The binder covered a surface of UPF0301 protein HMPREF9371_0259, from Neisseriaceae, that was made mostly of loops. Proline, leucine, valine and phenylalanine side chains formed a nonpolar patch with a methionine from a strand, and polar loop residues and a positively charged stretch of helix lay alongside it.

Target sequence: MLFIVSARKPNMNLSNHFLIAMPDMRDPFFSGSVVYVCDYSDEGATGVVINKPSPLPVRKVLESMQHRVPPYFAEGYVLVGGPVQTDRGFLLHTPAGSWKSSLAVNNEIALTSSDDILAHLEDEAQVHKALLFMGYSGWSPGQLEQELADNSWLTVPADLGIVFDLPHEARYDAAIKLLNIVPEQLGAGGHA

Starting binder sequence: SEKERRIEFFKEYLKNQVGKANGQFKILRLLKDHTEEEAKKKGLNTGDFPGLFKRIEELRKMFQASKDPKEKVEIWNEAVDIVADKAAEVL

Here is the predicted structure of the unmutated complex.
Amino acid sequence: MLFIVSARKPNMNLSNHFLIAMPDMRDPFFSGSVVYVCDYSDEGATGVVINKPSPLPVRKVLESMQHRVPPYFAEGYVLVGGPVQTDRGFLLHTPAGSWKSSLAVNNEIALTSSDDILAHLEDEAQVHKALLFMGYSGWSPGQLEQELADNSWLTVPADLGIVFDLPHEARYDAAIKLLNIVPEQLGAGGHA
Amino acid sequence: SEKERRIEFFKEYLKNQVGKANGQFKILRLLKDHTEEEAKKKGLNTGDFPGLFKRIEELRKMFQASKDPKEKVEIWNEAVDIVADKAAEVL
Repeated sequence: MLFIVSARKPNMNLSNHFLIAMPDMRDPFFSGSVVYVCDYSDEGATGVVINKPSPLPVRKVLESMQHRVPPYFAEGYVLVGGPVQTDRGFLLHTPAGSWKSSLAVNNEIALTSSDDILAHLEDEAQVHKALLFMGYSGWSPGQLEQELADNSWLTVPADLGIVFDLPHEARYDAAIKLLNIVPEQLGAGGHA
Repeated sequence: SEKERRIEFFKEYLKNQVGKANGQFKILRLLKDHTEEEAKKKGLNTGDFPGLFKRIEELRKMFQASKDPKEKVEIWNEAVDIVADKAAEVL
């Protein structure tokens, strides 16, 4: 019983989890993807794909907005977070902080859509690590549960090192490896 | 290659976003600017970039003016192709 995820689990909270696209995922955007789930409730879910870079450097975006480029963005690319609000930028960052339009995932991580954070990216007291996205991914109420019931995704608690400290091309395999060390996933054999 | 897959993925992503094109034309401009910067670093000829920019601006205005959804898709797809194909050549 490696991965029996049924819709309607009464205590399931997928915030701060990865959704790992199964190899037979047919949606061209989500094929091969790892989603970081930022919000999960009866109203649906919100997440960002963390392993699909665009060819657009973060440096170029920040410079076009006349902001300084912190060292952790010197070589980074804007990630394609999803098909929703694709004309807007979203910053996934730690610590969560207090910004004008910010969704706290938990007490450590937030997804911020307001531009007030951009002037503070070099302030180590306020922003330690960040990724910049265009667009985000959304699920209507019941939709993610149905996709889980259809075996479209594997789920695992997120590891912030995979999110912030690995290059994007390593994130899928690293997330898969997490499944091998999650005890409740080891029921009927537990190996992926 | 990885760079080619990244650009192809982004090309398809942008083509699926035709309804938000006014904001996305800014993205195309930034990608064109980055591509031009990289071409200069590599010592490539950049004489065609002013024409590319002029065509993209023309397409943006045509997109704004059009009321035909099929025409809007065609205009947007041409703009994406122009920038993405140049990026694939240079990057």

The binder, a 91-residue minibinder, met this surface with its first two helices. Each step below altered the running best and was compared with it. All structures and effects on binding described here were computed, and none was measured.

## Step 1: L30F

L30, on helix 2 of the binder, rested against target L56 and V61. With L30F, predicted binding was weaker, and the starting design remained the running best. The phenylalanine kept both contacts and added target K60, while binder L31 reached target L56, but binder E37 lost its salt bridge to target R59. The larger ring may have shifted the helix enough to cost that charge pair.

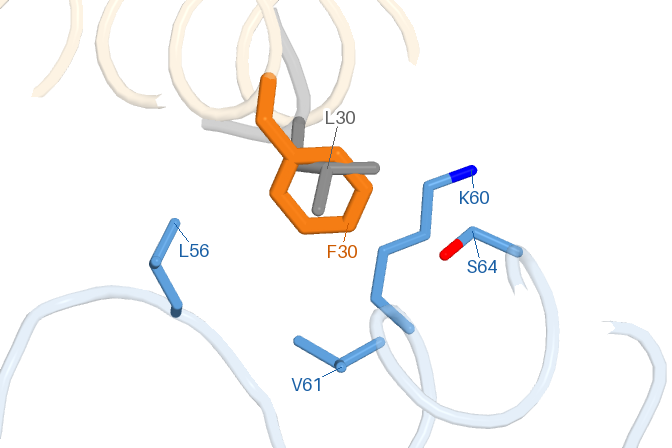
L30F near target L56, K60, V61 and S64, with the old side chain gray, the new one orange and target residues blue. Each close-up shows one of several predicted models, with close polar atoms joined by dashes; the text counts only contacts that most of the models share.

## Step 2: Q17S

Q17S shortened a helix 1 side chain that lay against target T86 and hydrogen-bonded to it. The modelled interaction got stronger, and the change was kept. Serine still touched T86, though without the hydrogen bond. No new contact explained the gain, but a shorter side chain may have fitted more easily against this target loop.

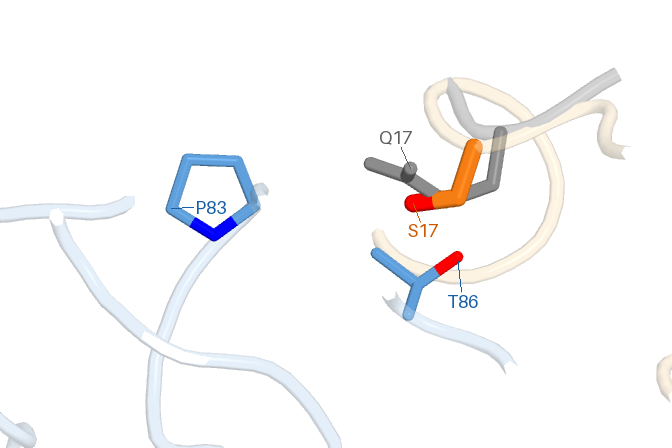
Q17S beside target P83 and T86.

## Step 3: H34Y

On helix 2, H34 sat against target P57 and K60. H34Y was predicted to be harmless but brought no gain, so histidine stayed. Tyrosine met the same two residues, suggesting that either flat ring could cover the proline and the lysine's carbon chain.

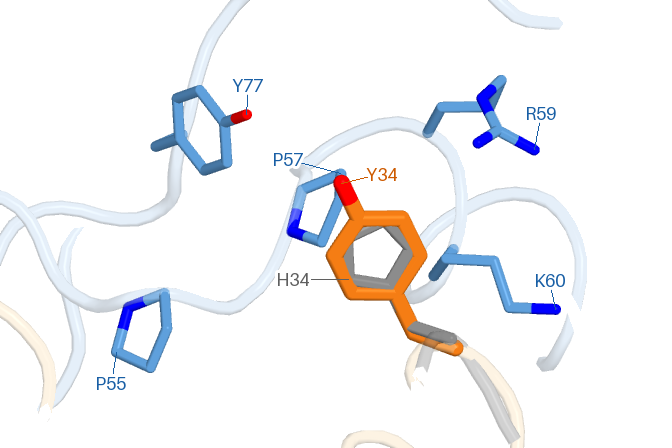
H34Y with target P55, P57, R59, K60 and Y77.

## Step 4: K3M

K3M replaced a lysine near the start of helix 1 that had no lasting contact with the target. The change was expected to enhance affinity and joined the running best. Methionine settled against target P55 and Y77, probably extending the nonpolar interface with a flexible chain suited to both rings. Farther away, binder S17 gained a hydrogen bond to target T86, binder Q24 gained one to that residue's backbone, and binder K20 came against target D87. These may also have contributed.

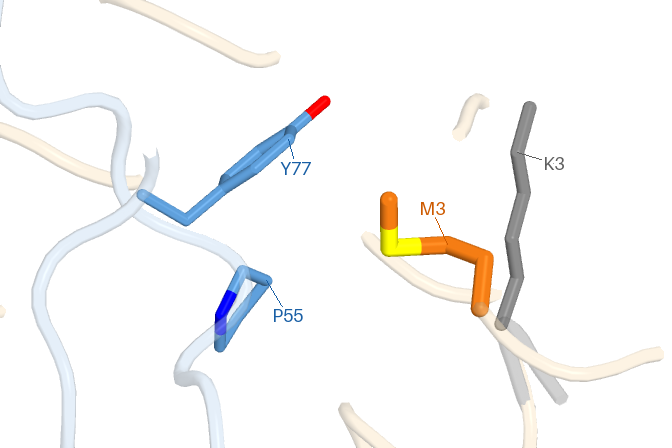
K3M next to target P55 and Y77.

## Step 5: Q24K

Q24, on helix 2, touched target T86 and D87 and made hydrogen bonds with T86, including one to its backbone. Q24K left predicted binding about the same and was not kept.

Lysine only grazed D87. Binder V18 and K20 gained backbone hydrogen bonds to target T86 and D87, respectively. Meanwhile, binder S17 lost its hydrogen bond to T86, K20 lost its packing against D87, and binder I27 parted from target L56. The gains and losses may have cancelled.

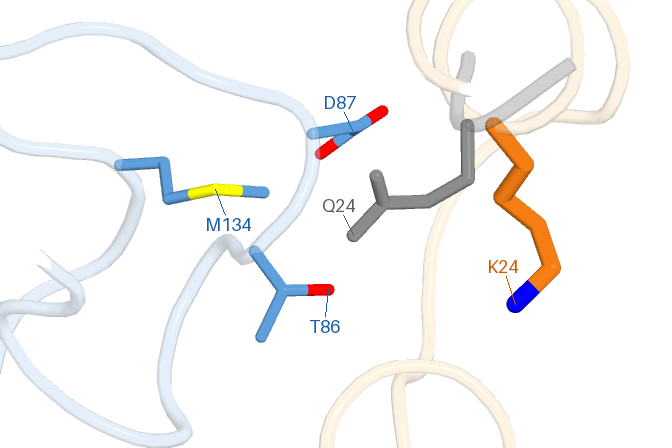
Q24K with target T86, D87 and M134.

## Step 6: E2D and F9M

E2D and F9M were made together on helix 1, where E2 hydrogen-bonded to target H168 and F9 lay against target F29, K52 and V80. The modelled interaction was essentially unchanged, and neither change was carried forward. Aspartate preserved the hydrogen bond. Methionine held K52 and V80 but not F29, and binder R6 lost contact with target P55. A flexible nonpolar chain apparently did enough of the ring's work, at least in this pairing.

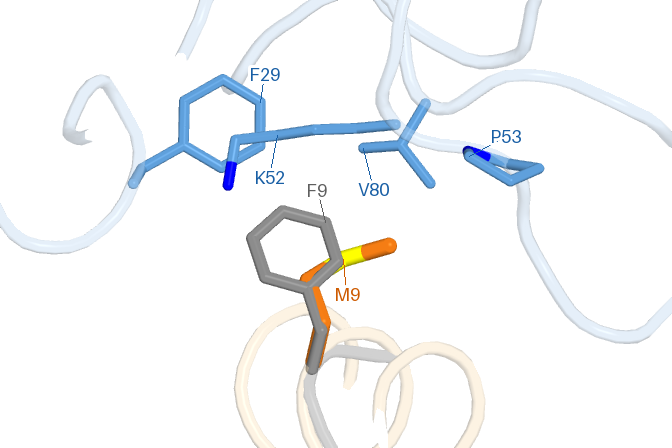
F9M among target F29, K52, P53 and V80.

## Step 7: R6N

R6, on helix 1, stretched along target P53, S54, P55 and Y77 and hydrogen-bonded to the S54 backbone. R6N was expected neither to enhance nor to reduce affinity, and arginine was retained. Asparagine touched only P53. The contacts did not explain why so much could be given up at no clear cost.

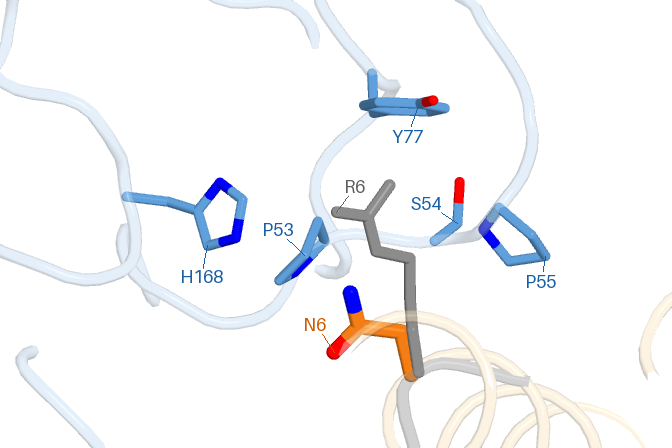
R6N near target P53, S54, P55, Y77 and H168.

## Step 8: S17N

S17N put an amide in place of the helix 1 serine, which by now both touched target T86 and hydrogen-bonded to it. Predicted binding held level, so serine stayed. Asparagine kept the contact without the bond. Taken with step 2, this suggested that being shorter than glutamine mattered more here than hydrogen bonding.

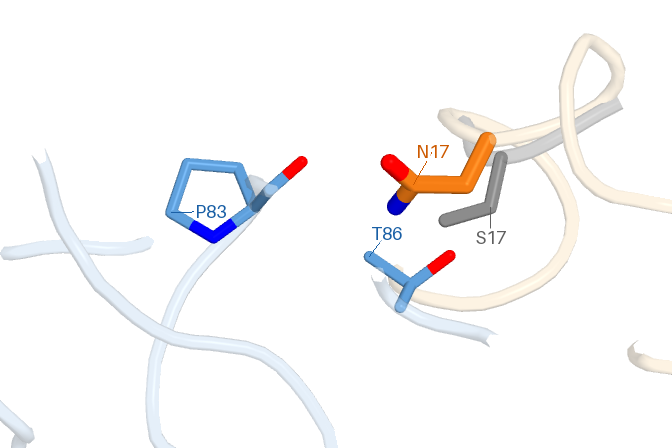
S17N beside target P83 and T86.

## Step 9: K20R

K20, in the loop between the binder's first two helices, leaned on target D87. K20R was predicted to be neutral and was set aside. Arginine contacted target Q85 as well as D87 and formed a salt bridge with the latter. Charged groups must shed water to pair, which may have offset the attraction.

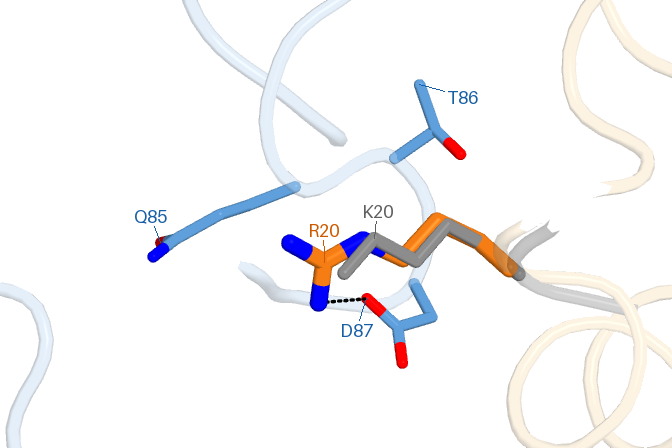
K20R with target Q85, T86 and D87.

## Step 10: R6N and R60H

This step combined R6N with R60H. Binder R6 lay along target P53, S54, P55 and Y77 and bonded to the S54 backbone, whereas binder R60, on helix 3, made no stable target contact. The modelled interaction got neither stronger nor weaker, and the running best stood. N6 again reached only P53, and H60 did not engage the target. Since R6N alone had been neutral, R60H probably had little effect either.

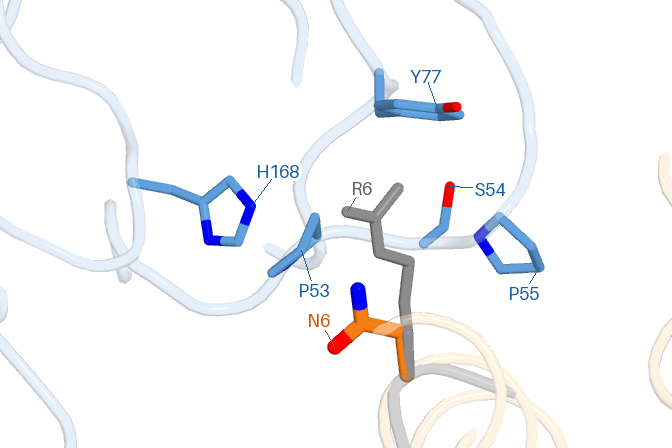
R6N alongside target P53, S54, P55, Y77 and H168.

## Step 11: H34Y

H34Y was tried again, now with M3 in the binder, on a histidine that still met target P57 and K60. It made no clear difference to predicted binding and was dropped. Tyrosine had the same partners, so its extra size and hydroxyl seemed to go unused.

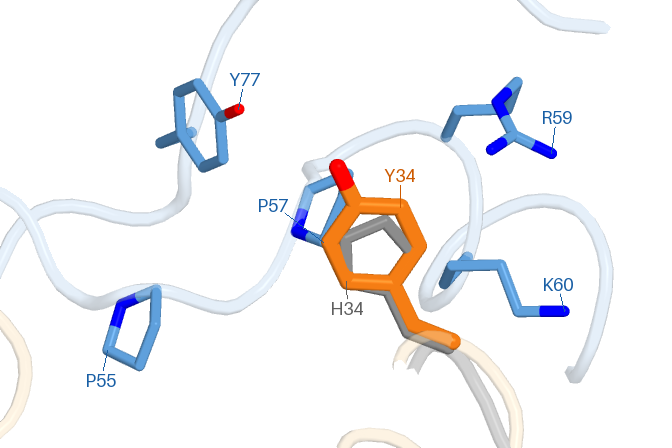
H34Y near target P55, P57, R59, K60 and Y77.

## Step 12: Q24L and K32L

Q24L and K32L placed two leucines on helix 2. Q24 had touched target T86 and D87 and hydrogen-bonded to T86, while K32 had no consistent partner on the target. Predicted binding was stronger, and both changes entered the running best.

L24 kept only the D87 contact, and L32 stayed out of the interface, but binder D33 gained a salt bridge to target K60. Leucine favors helices, so the pair may have steadied helix 2 or adjusted how it sat. Neither change was tried alone, and the gain could not be assigned to either.

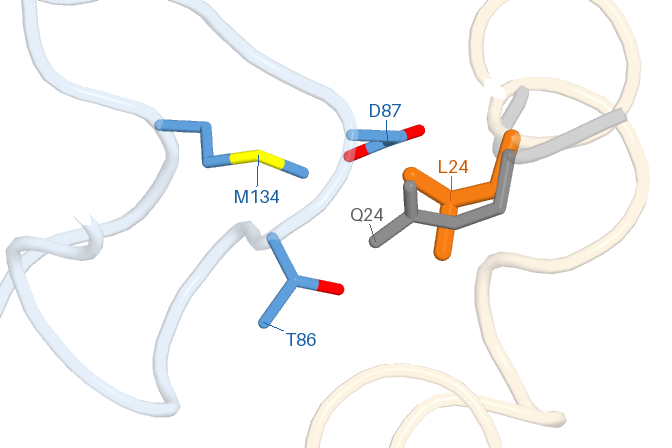
Q24L with target T86, D87 and M134.

## Step 13: K20R

With both leucines in place, K20R was repeated on the loop lysine that rested against target D87. Expected affinity stayed about where it was, and lysine remained. Arginine once more touched target Q85 and D87 and paired with the D87 charge, which again seemed to offer little net benefit.

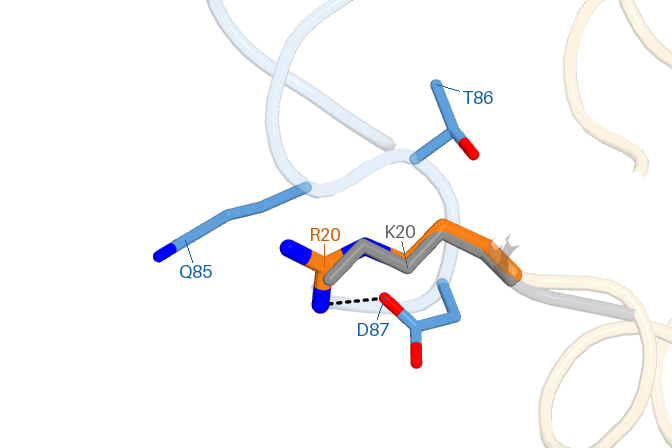
K20R next to target Q85, T86 and D87.

## Step 14: F9I and L14R

F9I and L14R both altered helix 1. F9 had been in contact with target F29, K52 and V80, and L14 had just brushed target M134. The modelled interaction got much weaker, and the pair was discarded.

Isoleucine lost F29 and only skimmed K52 and V80. Arginine reached target T86 and hydrogen-bonded to its backbone, and binder I27 gained contact with target D87. However, binder F10 came away from target S54 and V80, and binder R6 lost its bond to the S54 backbone. The short, branched isoleucine may have covered too little, or the arginine may have brought bulk and charge too near the nonpolar patch. Either could have unseated helix 1, and this step did not separate them.

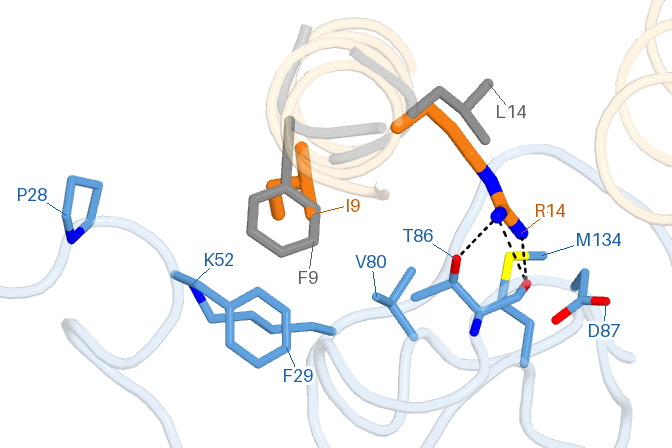
F9I and L14R with target P28, F29, K52, V80, T86, D87 and M134.

## Step 15: H34Y

H34 still lay against target P57 and K60 when H34Y was made on the helix now carrying L24 and L32. The change was predicted to be neither helpful nor harmful and was not adopted. Tyrosine reproduced both contacts, so the two rings appeared interchangeable in this setting too.

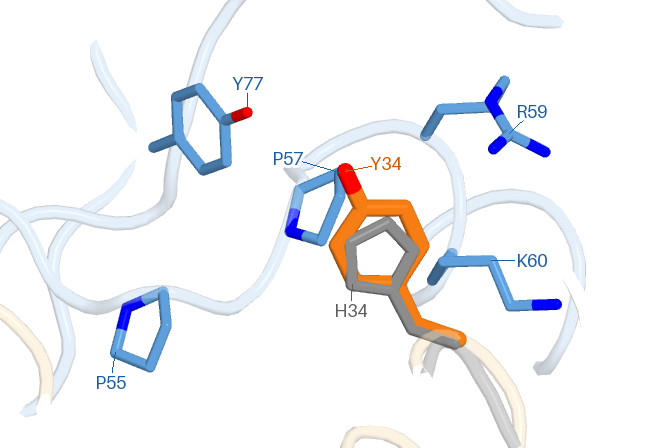
H34Y beside target P55, P57, R59, K60 and Y77.

## Step 16: R6N

R6N returned in the newer running best, removing the arginine that spanned target P53, S54, P55 and Y77 and bonded to the S54 backbone. Predicted binding was similar, and R6 stayed. Asparagine met P53 alone, and binder E2 came close to the like charge of target E169. Neither difference showed in the outcome, perhaps because this end of the interface was open to water.

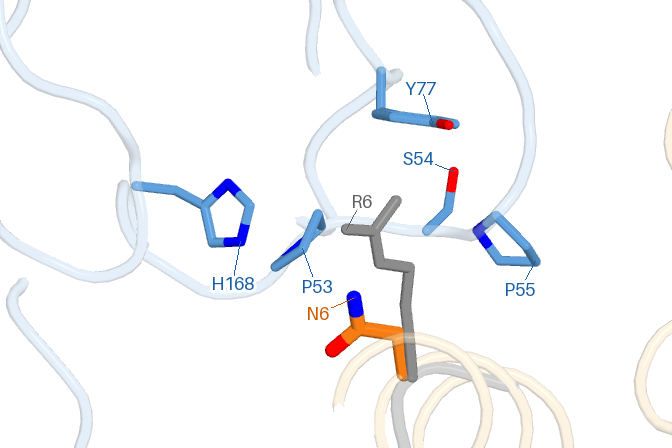
R6N with target P53, S54, P55, Y77 and H168.

## Step 17: K20N

K20N exchanged the loop lysine lying against target D87 for a shorter, uncharged residue. The modelled interaction kept roughly the same strength, leaving the running best as it was. Asparagine still touched D87 and added a hydrogen bond to target T86. With lysine, arginine and asparagine faring alike, a positive charge seemed unnecessary here.

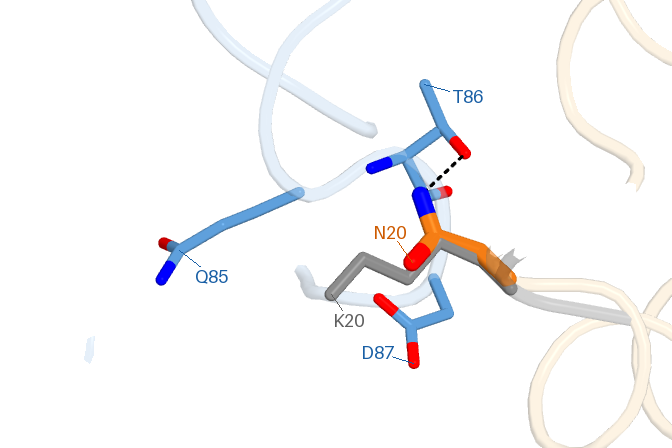
K20N near target Q85, T86 and D87.

## The best design

The best design overall carried K3M, Q17S, Q24L and K32L. Its predicted binding was far stronger than that of the start, and its interface was modelled with confidence.

Final binder sequence: SEMERRIEFFKEYLKNSVGKANGLFKILRLLLDHTEEEAKKKGLNTGDFPGLFKRIEELRKMFQASKDPKEKVEIWNEAVDIVADKAAEVL

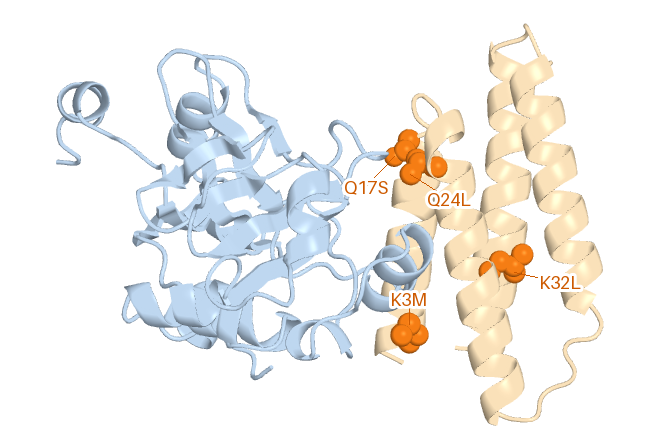
The whole final complex, with the target pale blue, the binder pale orange and side chains that differ from the start as orange spheres.

## What the predictions favored

The predictions favored broad nonpolar coverage by two helices. On helix 1, binder F9, F10 and Y13 together covered target F29, V80 and M134, with Y13 also hydrogen-bonding to the backbone of target G82 and M134. Binder I7 and L31 met target P55, and binder I27 met target L56 and M134. Of these positions only F9 was varied, so the case for the rest came from contacts alone. Methionine was favored over lysine at binder position 3, where it extended the coverage at target P55 and Y77.

Facing target T86 and D87, the binder did best with a short polar residue, serine or asparagine, at position 17. Leucine at position 24 was favored when paired with leucine at 32. Farther along helix 2, either histidine or tyrosine served at position 34, while the acidic D33 paired with target K60 and E37 with target R59 and K60. Binder positions 6 and 20 tolerated the polar alternatives tried, and an added salt bridge or hydrogen bond at 20 brought no predicted gain.

The changes to avoid were phenylalanine in place of leucine at binder position 30 and, above all, isoleucine at 9 combined with arginine at 14. Both made new contacts while disturbing existing ones, and both were expected to reduce affinity.